Researcher: The target is an AlpA family phage regulatory protein from Bradyrhizobium: MIEASEHVEDELAKSASTKSGPRRMLNEAQVLAIVPVSPVTLWRMEKTGRFPRGSVITPNRKVWFEDEVIAWQNEINGRARGRPNHPSGSKS

The starting binder is an antibody Fv: VH: QVQLVQSGAEVKKPGASVKVSCKASGYTFTDSYLNWVRQAPGQGLEWIGVINEFTGYTWLDQKFKDRVTITVDKSTSTAYMELSSLRSEDTAVYYCARGSDEDGDFAYWGQGTLVTVSS VL: EIVLTQSPATLSLSPGERATLSCRASESLEFLGFNDLNWFQQKPGQPPKLLIHAASTLASGVPSRFSGSGSGTDFTLTISSLEPEDFAVYFCQQSLETPLTFGGGTKVEIK

Here is the predicted structure of the unmutated complex.
């Protein structure tokens, strides 16, 4: 009995056709553990283009790709002219 | 055009539970947040919690964590807040409130639901 | 938990006068150049009405005599010339961190 594993492999193969490995996905609670704001603030940041857009993967689930969250962190750190020894989460 | 219409006033005894509804019209539940806030007579505003209308994830003030349940029913565009083990200090007007894309977090408010807890 | 302290508790003024209401946060509300502070007006028997969001952005349909200013921990709501309908209670509110919190309010009353 191999039918379920074949469908899973097809989904993974299609995902991998973008020439990068599987991308880690974060749910809202995991994003909020990284970005120290309220869920309402995160929602407003997303709606105004100040945070990456999430992706709906099932009728009741929304995720963000970790690499996009990391890219966002690097962008805001670059704007603050952060150096390798600059404290994480410093801003203004 | 967006409206939040809440259920009617309730009178309860200590130890009972109350479930307040908040029906949305003029939009469908999307990836947005619906807040619950209360105001005791003559007092200021107190945030109870928030629910993501799409995912059903909730964040509650720790003062209410063990007594409050917030839910949504997407098929009827209705949110619910249930407060259990009622005490006289829970007497308040309970509001639901929602943001808009244009005006931020608390652009729309329900009319309020008076919950009276009397011994 | 972020505490918002409003002053004065009561502001007694006449129509046509300028009202200045203060809100002080126990922690900075600034995140990445934005200040997550709202202002509301509330009249007896009514829900709060949003006036200002993001510290200084006027909500849709709110008269231009209302303005918000400030950043970090110190915020101000200004009503440039009071109209009779402006005598009400005003609340500040922060959305940066849970639990979301409200100030204690400033009652603007007719002298």
């Amino acid at each position: 009995m191999i039918e379920a594993s074949e469908h899973v492999e097809d989904e993974l193969a299609k995902s991998a056709s973008t020439k990068s490995g599987p991308r880690r996905m974060l749910n809202e609670a995991q994003v909020l553990a990284i970005v120290p704001v309220s869920p309402v603030t995160l929602w407003r940041m997303e709606k105004t283009g100040r945070f990456p857009r999430g992706s709906v993967i099932t009728p009741n689930r929304k995720v963000w790709f970790e690499d996009e969250v990391i890219a966002w962190q690097n962008e805001i750190n670059g704007r603050a002219r952060g150096r390798p020894n600059h404290p994480s989460g410093s801003k203004s | 055009q967006v409206q939040l219409v809440q259920s009617g006033a309730e009178v309860k005894k200590p130890g009972a539970s109350v479930k307040v509804s908040c029906k949305a019209s003029g939009y469908t539940f999307t990836d947005s947040y619906l807040n619950w806030v209360r105001q005791a007579p003559g007092q200021g505003l107190e945030w109870i919690g928030v629910i993501n209308e799409f995912t059903g994830y909730t964040w509650l003030d720790q003062k209410f964590k063990d007594r409050v349940t917030i839910t949504v029913d997407k098929s009827t565009s209705t949110a619910y807040m249930e407060l259990s083990s009622l005490r006289s200090e829970d007497t308040a007007v309970y509001y639901c409130a929602r943001g808009s894309d244009e005006d931020g977090d608390f652009a729309y408010w329900g009319q309020g639901t008076l919950v009276t807890v009397s011994s | 938990e972020i505490v918002l302290t409003q002053s004065p508790a009561t502001l007694s003024l006449s129509p046509g006068e300028r009202a200045t209401l203060s809100c002080r946060a126990s922690e900075s509300l600034e995140f990445l150049g934005f200040n997550d502070l709202n202002w509301f007006q509330q009249k007896p028997g009514q829900p709060p009405k949003l006036l200002i969001h993001a510290a200084s952005t006027l909500a849709s349909g709110v008269p231009s005599r209302f303005s918000g200013s400030g950043s970090g921990t110190d915020f101000t709501l200004t009503i440039s010339s009071l109209e009779p309908e402006d005598f009400a209670v005003y609340f500040c509110q922060q959305s940066l961190e849970t639990p979301l919190t409200f100030g204690g309010g400033t009652k603007v009353e007719i002298k």

How does it sit?

Modeller: Every structure and effect on binding here is a computed estimate, plausible but unmeasured. H: and L: mark the binder's heavy and light chains, target residues have no prefix, and numbering is sequential along each chain.

H:Y33 lies against helical residues E28, P39, V40 and W43, while H:F54 covers V56, P59 and N60. L:F31 meets a hydrophobic patch around V37 and M45, and the CDR-L3 backbone hydrogen-bonds to S38 and T41. H:D105 and L:D36 form salt bridges with R44.

Researcher: What do L:F34I, L:L96F and L:L100F do together?

Modeller: The design ranks worse. The original residues touch R50, V37 and V40, respectively. Bulkier rings might crowd CDR-L3, but the variant cannot be placed reliably.

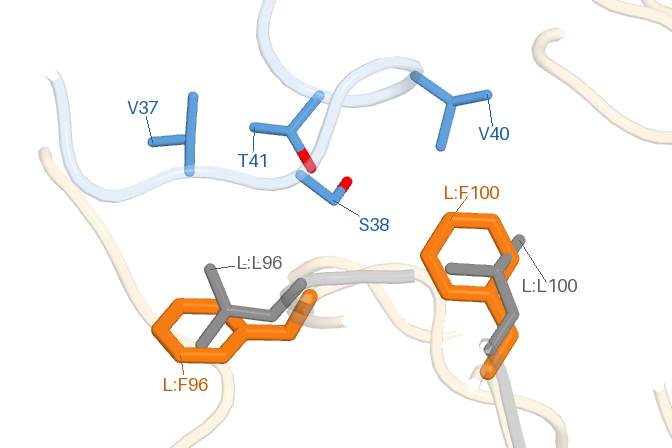
L:L96F and L:L100F near V37, S38, V40 and T41, with old side chains gray, new ones orange and target residues blue. Only one of the repeated predictions is pictured each time, with dashes for its possible hydrogen bonds; the discussion ignores those that don't recur across predictions.

Researcher: And L:F34D alone?

Modeller: The modelled interaction gets weaker. A salt bridge to R50 replaces the ring's packing against it, and L:F31 loses V35, although H:D31 gains a bridge to K47. Charge pairing apparently does not repay the lost aromatic surface.

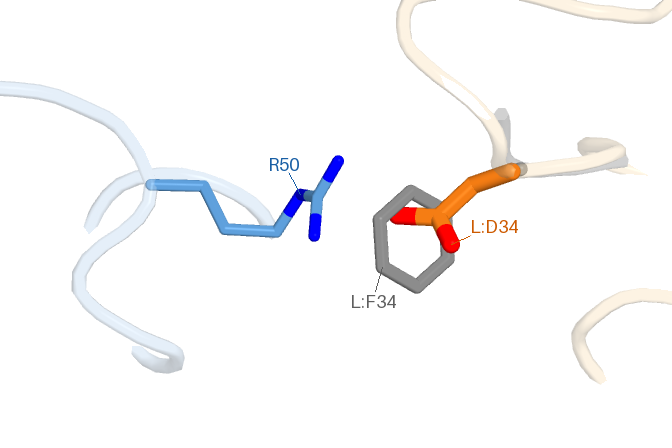
L:F34D beside R50.

Researcher: What about L:F31L, L:S95D and L:E97K?

Modeller: That is a far poorer predicted binder, with no dependable pose. Beforehand, L:F31 covers V35, P36, V37 and M45, L:S95 bonds to S38 and T41, and L:E97 grazes S38. The changes' effects cannot be separated.

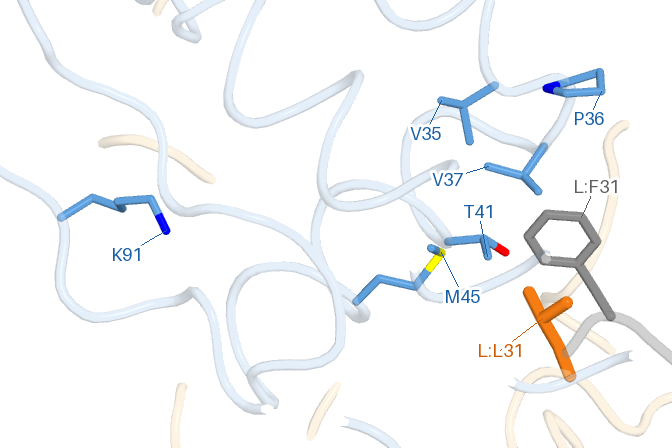
L:F31L near V35, P36, V37 and M45.

Researcher: H:Y57K with L:F31E?

Modeller: The pair ranks far worse and leaves the placement uncertain. It removes the tyrosine lying against E28 and puts a charge where L:F31 meets hydrophobic residues, which is plausibly costly.

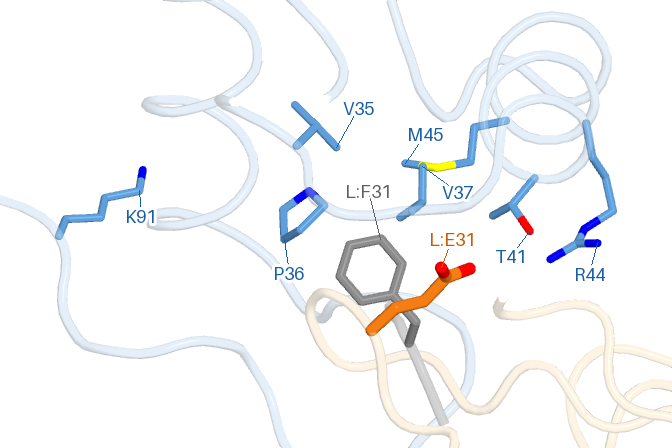
L:F31E near V35, P36, V37 and M45.

Researcher: How do H:F54P, H:S100Y and L:L32K fare?

Modeller: They are predicted to diminish binding. L:K32 keeps W72 and I76 and adds a salt bridge to E75, while H:Y100, like the serine, only skims W43. H:P54 gives up most of the phenylalanine's packing and H:Y33 loses V40, which may outweigh the gains.

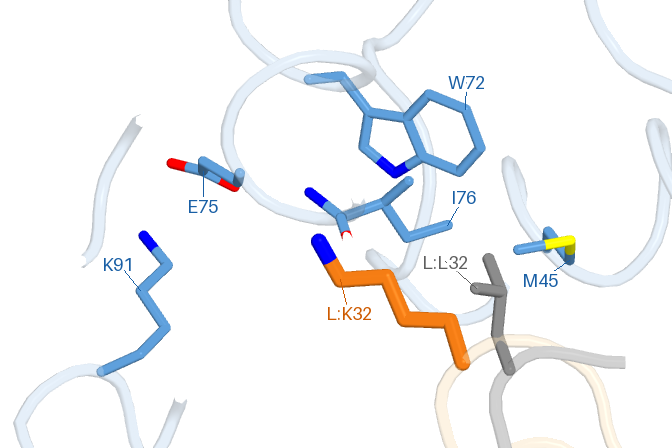
L:L32K near W72, E75 and I76.

Researcher: L:L96H by itself?

Modeller: The modelled interaction gets much weaker. The leucine rests on V37 and pairs its backbone with that of S38. A polar ring may unsettle this arrangement, though there is no trustworthy pose to show how.

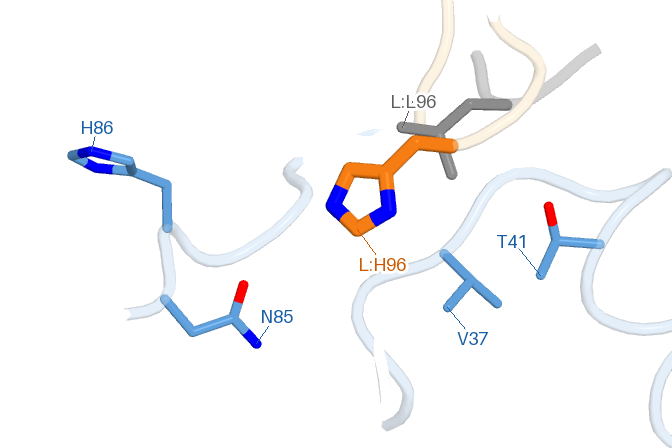
L:L96H near V37, T41, N85 and H86.

Researcher: What happens with H:F54Y, L:F31E and L:D36N?

Modeller: This trial ranks worse. H:Y54 keeps V56 and N60 but loses P59, and L:E31 leaves the hydrophobic patch. L:N36 no longer bonds to T41 and holds R44 by a hydrogen bond instead of a salt bridge. Any of these losses could matter.

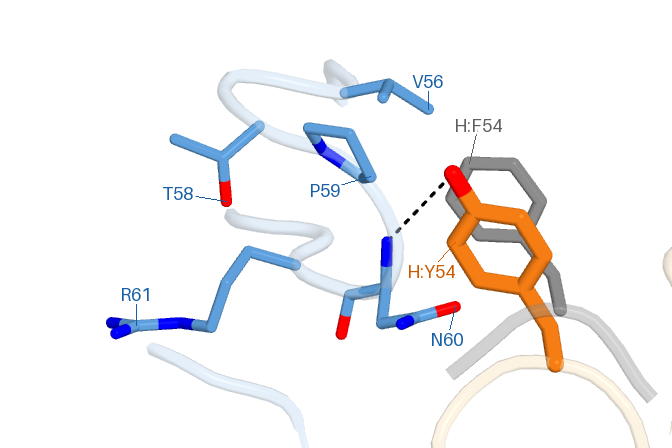
H:F54Y near V56, P59 and N60.

Researcher: And H:Y33F, H:Y57Q and L:F31L?

Modeller: They make a poorer predicted binder whose position is unresolved. Phenylalanine lacks the hydroxyl for H:Y33's bond to E28, and the other changes remove rings from E28 and the V37 patch. None is isolated as the cause.

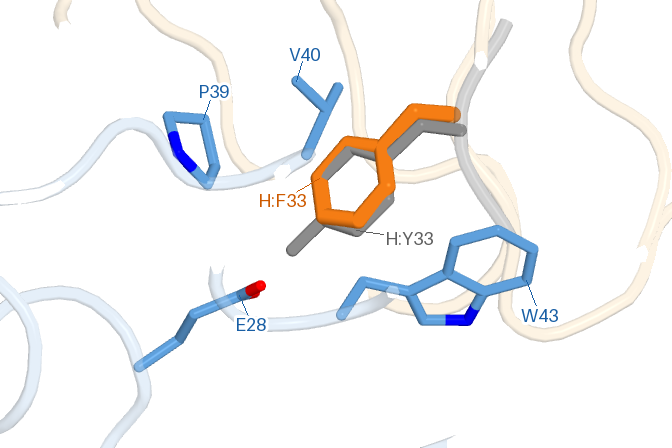
H:Y33F near E28, P39, V40 and W43.

Researcher: What does H:D103N do?

Modeller: It ranks better and becomes the running best. The aspartate has no stable contact, whereas the asparagine's backbone hydrogen-bonds to R44. Removing a charge may let this acidic CDR-H3 settle differently, even though L:F31 loses V35 and P36 and L:L96 loses V37.

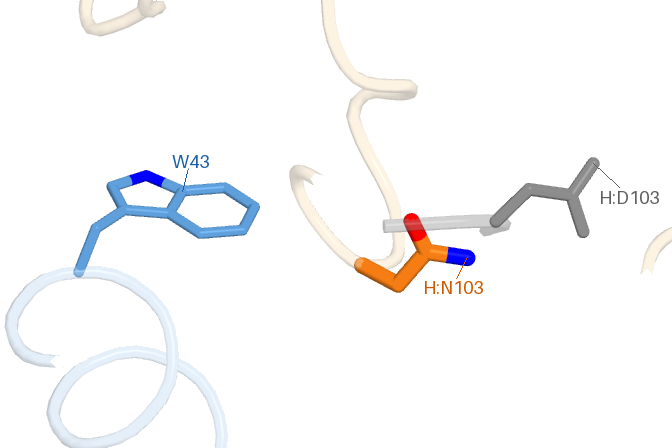
H:D103N near W43, with the old binder overlaid on the new pose.

Researcher: From there, H:Y33F, H:F54V and L:L96D?

Modeller: They are predicted to diminish binding sharply, and no credible pose emerges. They remove the hydroxyl at E28, shrink the side chain covering V56 and P59 through R61, and put a charge by the backbone pairing with S38. Each might contribute.

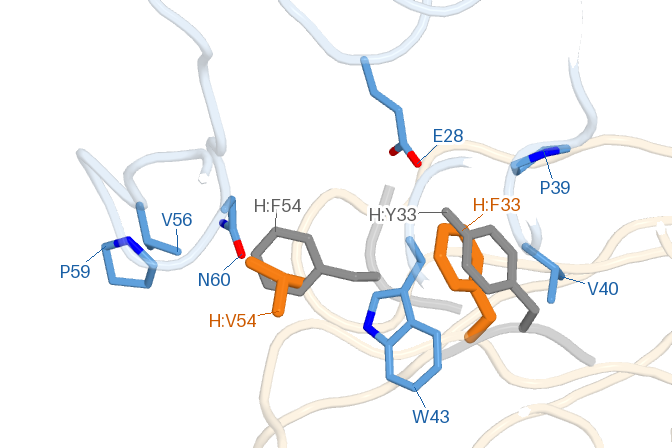
H:Y33F and H:F54V near E28, W43, V56 and P59.

Researcher: How about H:T55I, H:G104P and L:T98L?

Modeller: The result ranks far worse. In the running best, H:T55 and H:G104 hardly reach the target, and L:T98 rests on S38. Proline could distort CDR-H3, but without a reliable structure that is a guess.

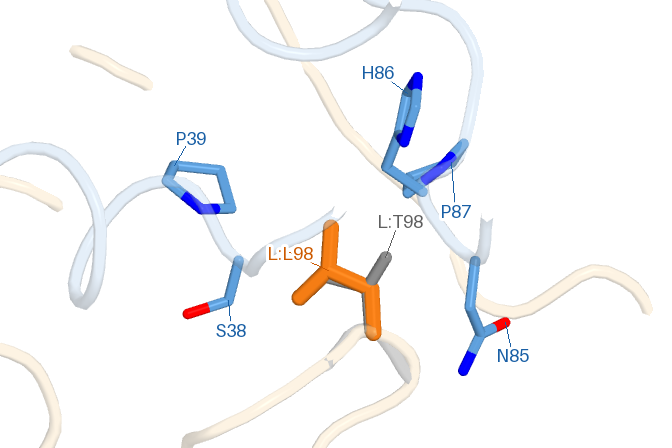
L:T98L near S38 and P39, with the variant overlaid on the earlier pose.

Researcher: And L:T98L alone?

Modeller: It ranks about the same, so threonine stays. Leucine keeps S38 and adds P39 without evident benefit. That points to the heavy-chain changes, or the combination, for the previous drop.

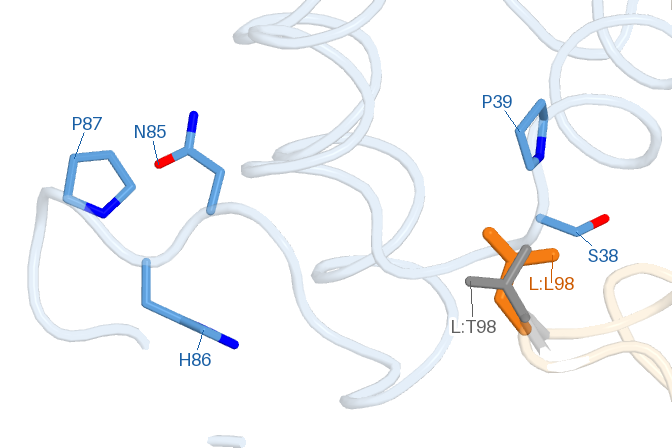
L:T98L near S38, P39 and N85 through P87.

Researcher: What of H:Y57L, L:D36E and L:S95D?

Modeller: The modelled interaction gets stronger, and all three join the running best. L:D95 keeps its backbone bonds, adds packing on V40 and forms a salt bridge with R44. The longer L:E36 loses the T41 bond but pairs with both R44 and R50. H:L57 gives up the tyrosine's hydrogen bond, by now made to N27. Acids matching the arginines are a plausible explanation, though no change can take sole credit.

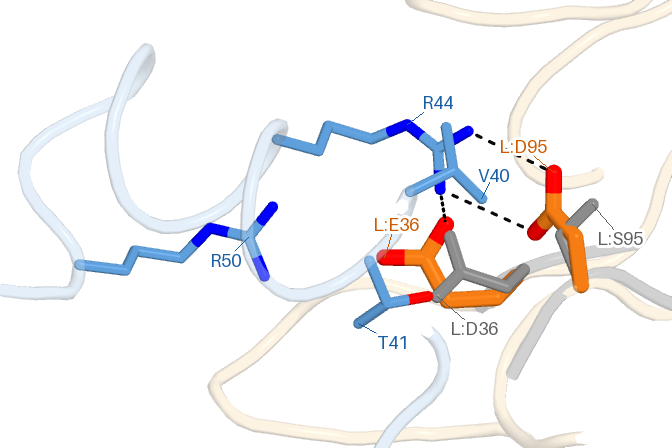
L:S95D and L:D36E near V40, T41, R44 and R50.

Researcher: H:D101Y?

Modeller: It gives a much poorer predicted binder. The ring lies against K47 and T48, but this position's backbone bond to K47 disappears, as do the bonds from H:N103 to R44 and H:Y33 to P39. The bulk seems to displace the loop.

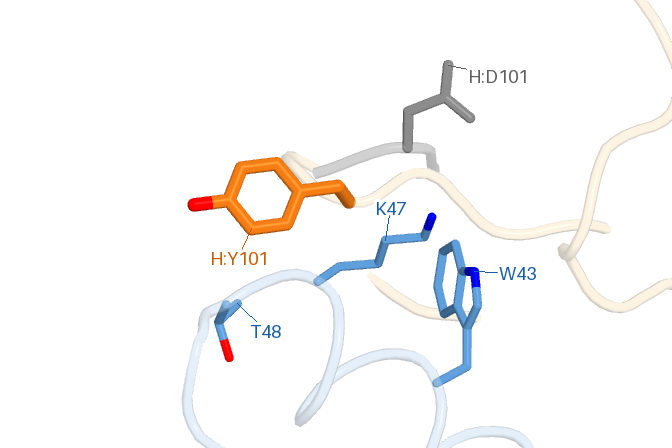
H:D101Y near W43, K47 and T48, with the old binder overlaid on the new pose.

Researcher: What does L:F31Y do?

Modeller: Predicted binding is essentially unchanged, and phenylalanine stays. Either ring covers V37 and M45, so the hydroxyl appears tolerated. A new backbone bond from H:E102 to K47 brings no clear gain.

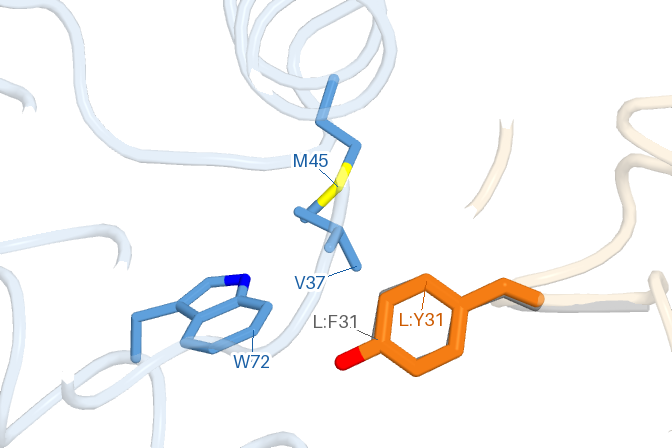
L:F31Y near V37, M45 and W72.

Researcher: H:L57R with H:G104S?

Modeller: That ranks far worse. Arginine packs against A29, which leucine only brushes, and H:S104 stays marginal. The bonds from H:D101 to K47, H:N103 to R44 and H:Y33 to P39 vanish. CDR-H3 may need glycine's flexibility, although arginine could also be responsible.

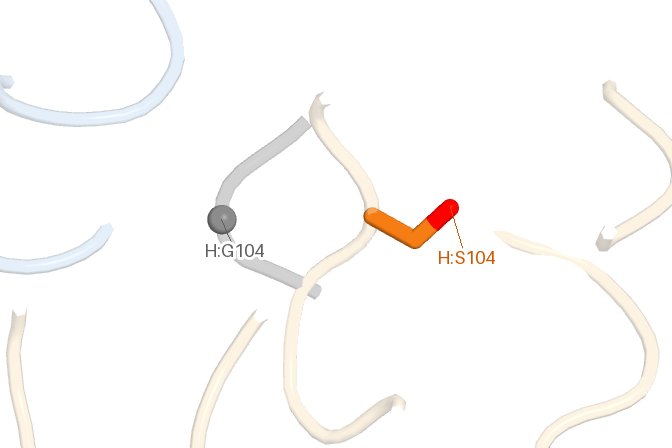
H:G104S, with the old binder overlaid on the new pose.

Researcher: And H:D101E with H:N103V?

Modeller: They are predicted to boost binding, and both are kept. H:E101 retains the backbone bond to K47, while H:V103 loses the one to R44 and merely grazes W43. H:D31 no longer sits near the like-charged E46, which may help, but the contacts do not clearly explain the gain.

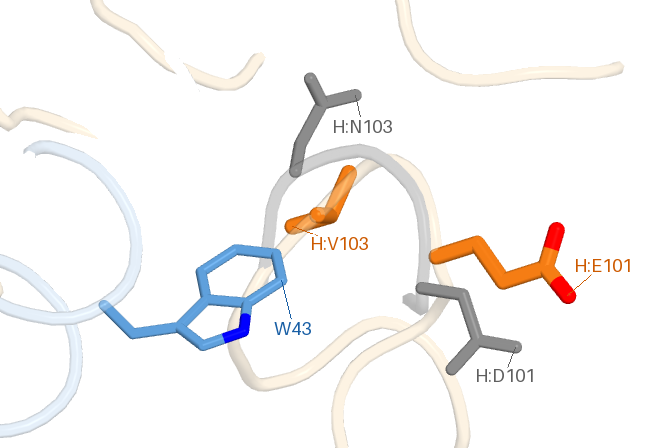
H:D101E and H:N103V near W43.

Researcher: Which design is best overall?

Modeller: The one carrying H:Y57L, H:D101E, H:D103V, L:D36E and L:S95D, which ranks far better than the start and has a moderately confident predicted interface: VH: QVQLVQSGAEVKKPGASVKVSCKASGYTFTDSYLNWVRQAPGQGLEWIGVINEFTGLTWLDQKFKDRVTITVDKSTSTAYMELSSLRSEDTAVYYCARGSEEVGDFAYWGQGTLVTVSS VL: EIVLTQSPATLSLSPGERATLSCRASESLEFLGFNELNWFQQKPGQPPKLLIHAASTLASGVPSRFSGSGSGTDFTLTISSLEPEDFAVYFCQQDLETPLTFGGGTKVEIK

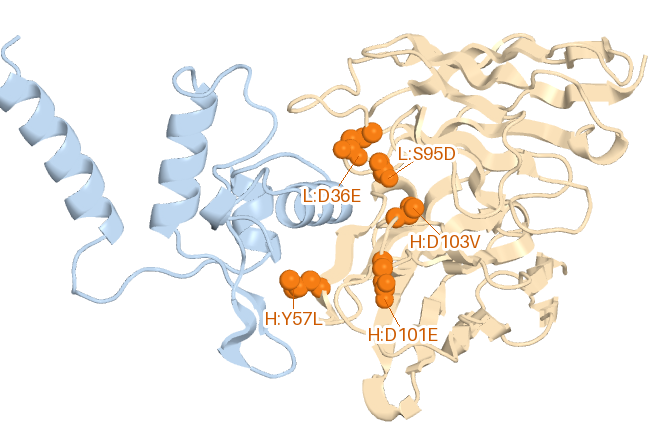
The final complex, with the target pale blue, the binder pale orange and side chains differing from the start as orange spheres.

Researcher: What does this target want from a binder?

Modeller: The predictions favor aromatic packing alongside acids that reach R44. H:Y33 and H:W59 cover E28 and P39, H:F54 covers V56 and P59, and phenylalanine or tyrosine at L:31 meets V37 and M45. L:E36 and L:D95 pair with R44, while backbone bonds hold S38, T41 and K47. Much of this rests on contacts and grouped changes.

Single changes favor phenylalanine over aspartate at L:34, leucine over histidine at L:96, an acid over tyrosine at H:101, and a neutral residue over aspartate at H:103. Less directly, the predictions argue against putting an acid at L:31, shrinking H:F54, removing the H:Y33 hydroxyl or replacing H:G104.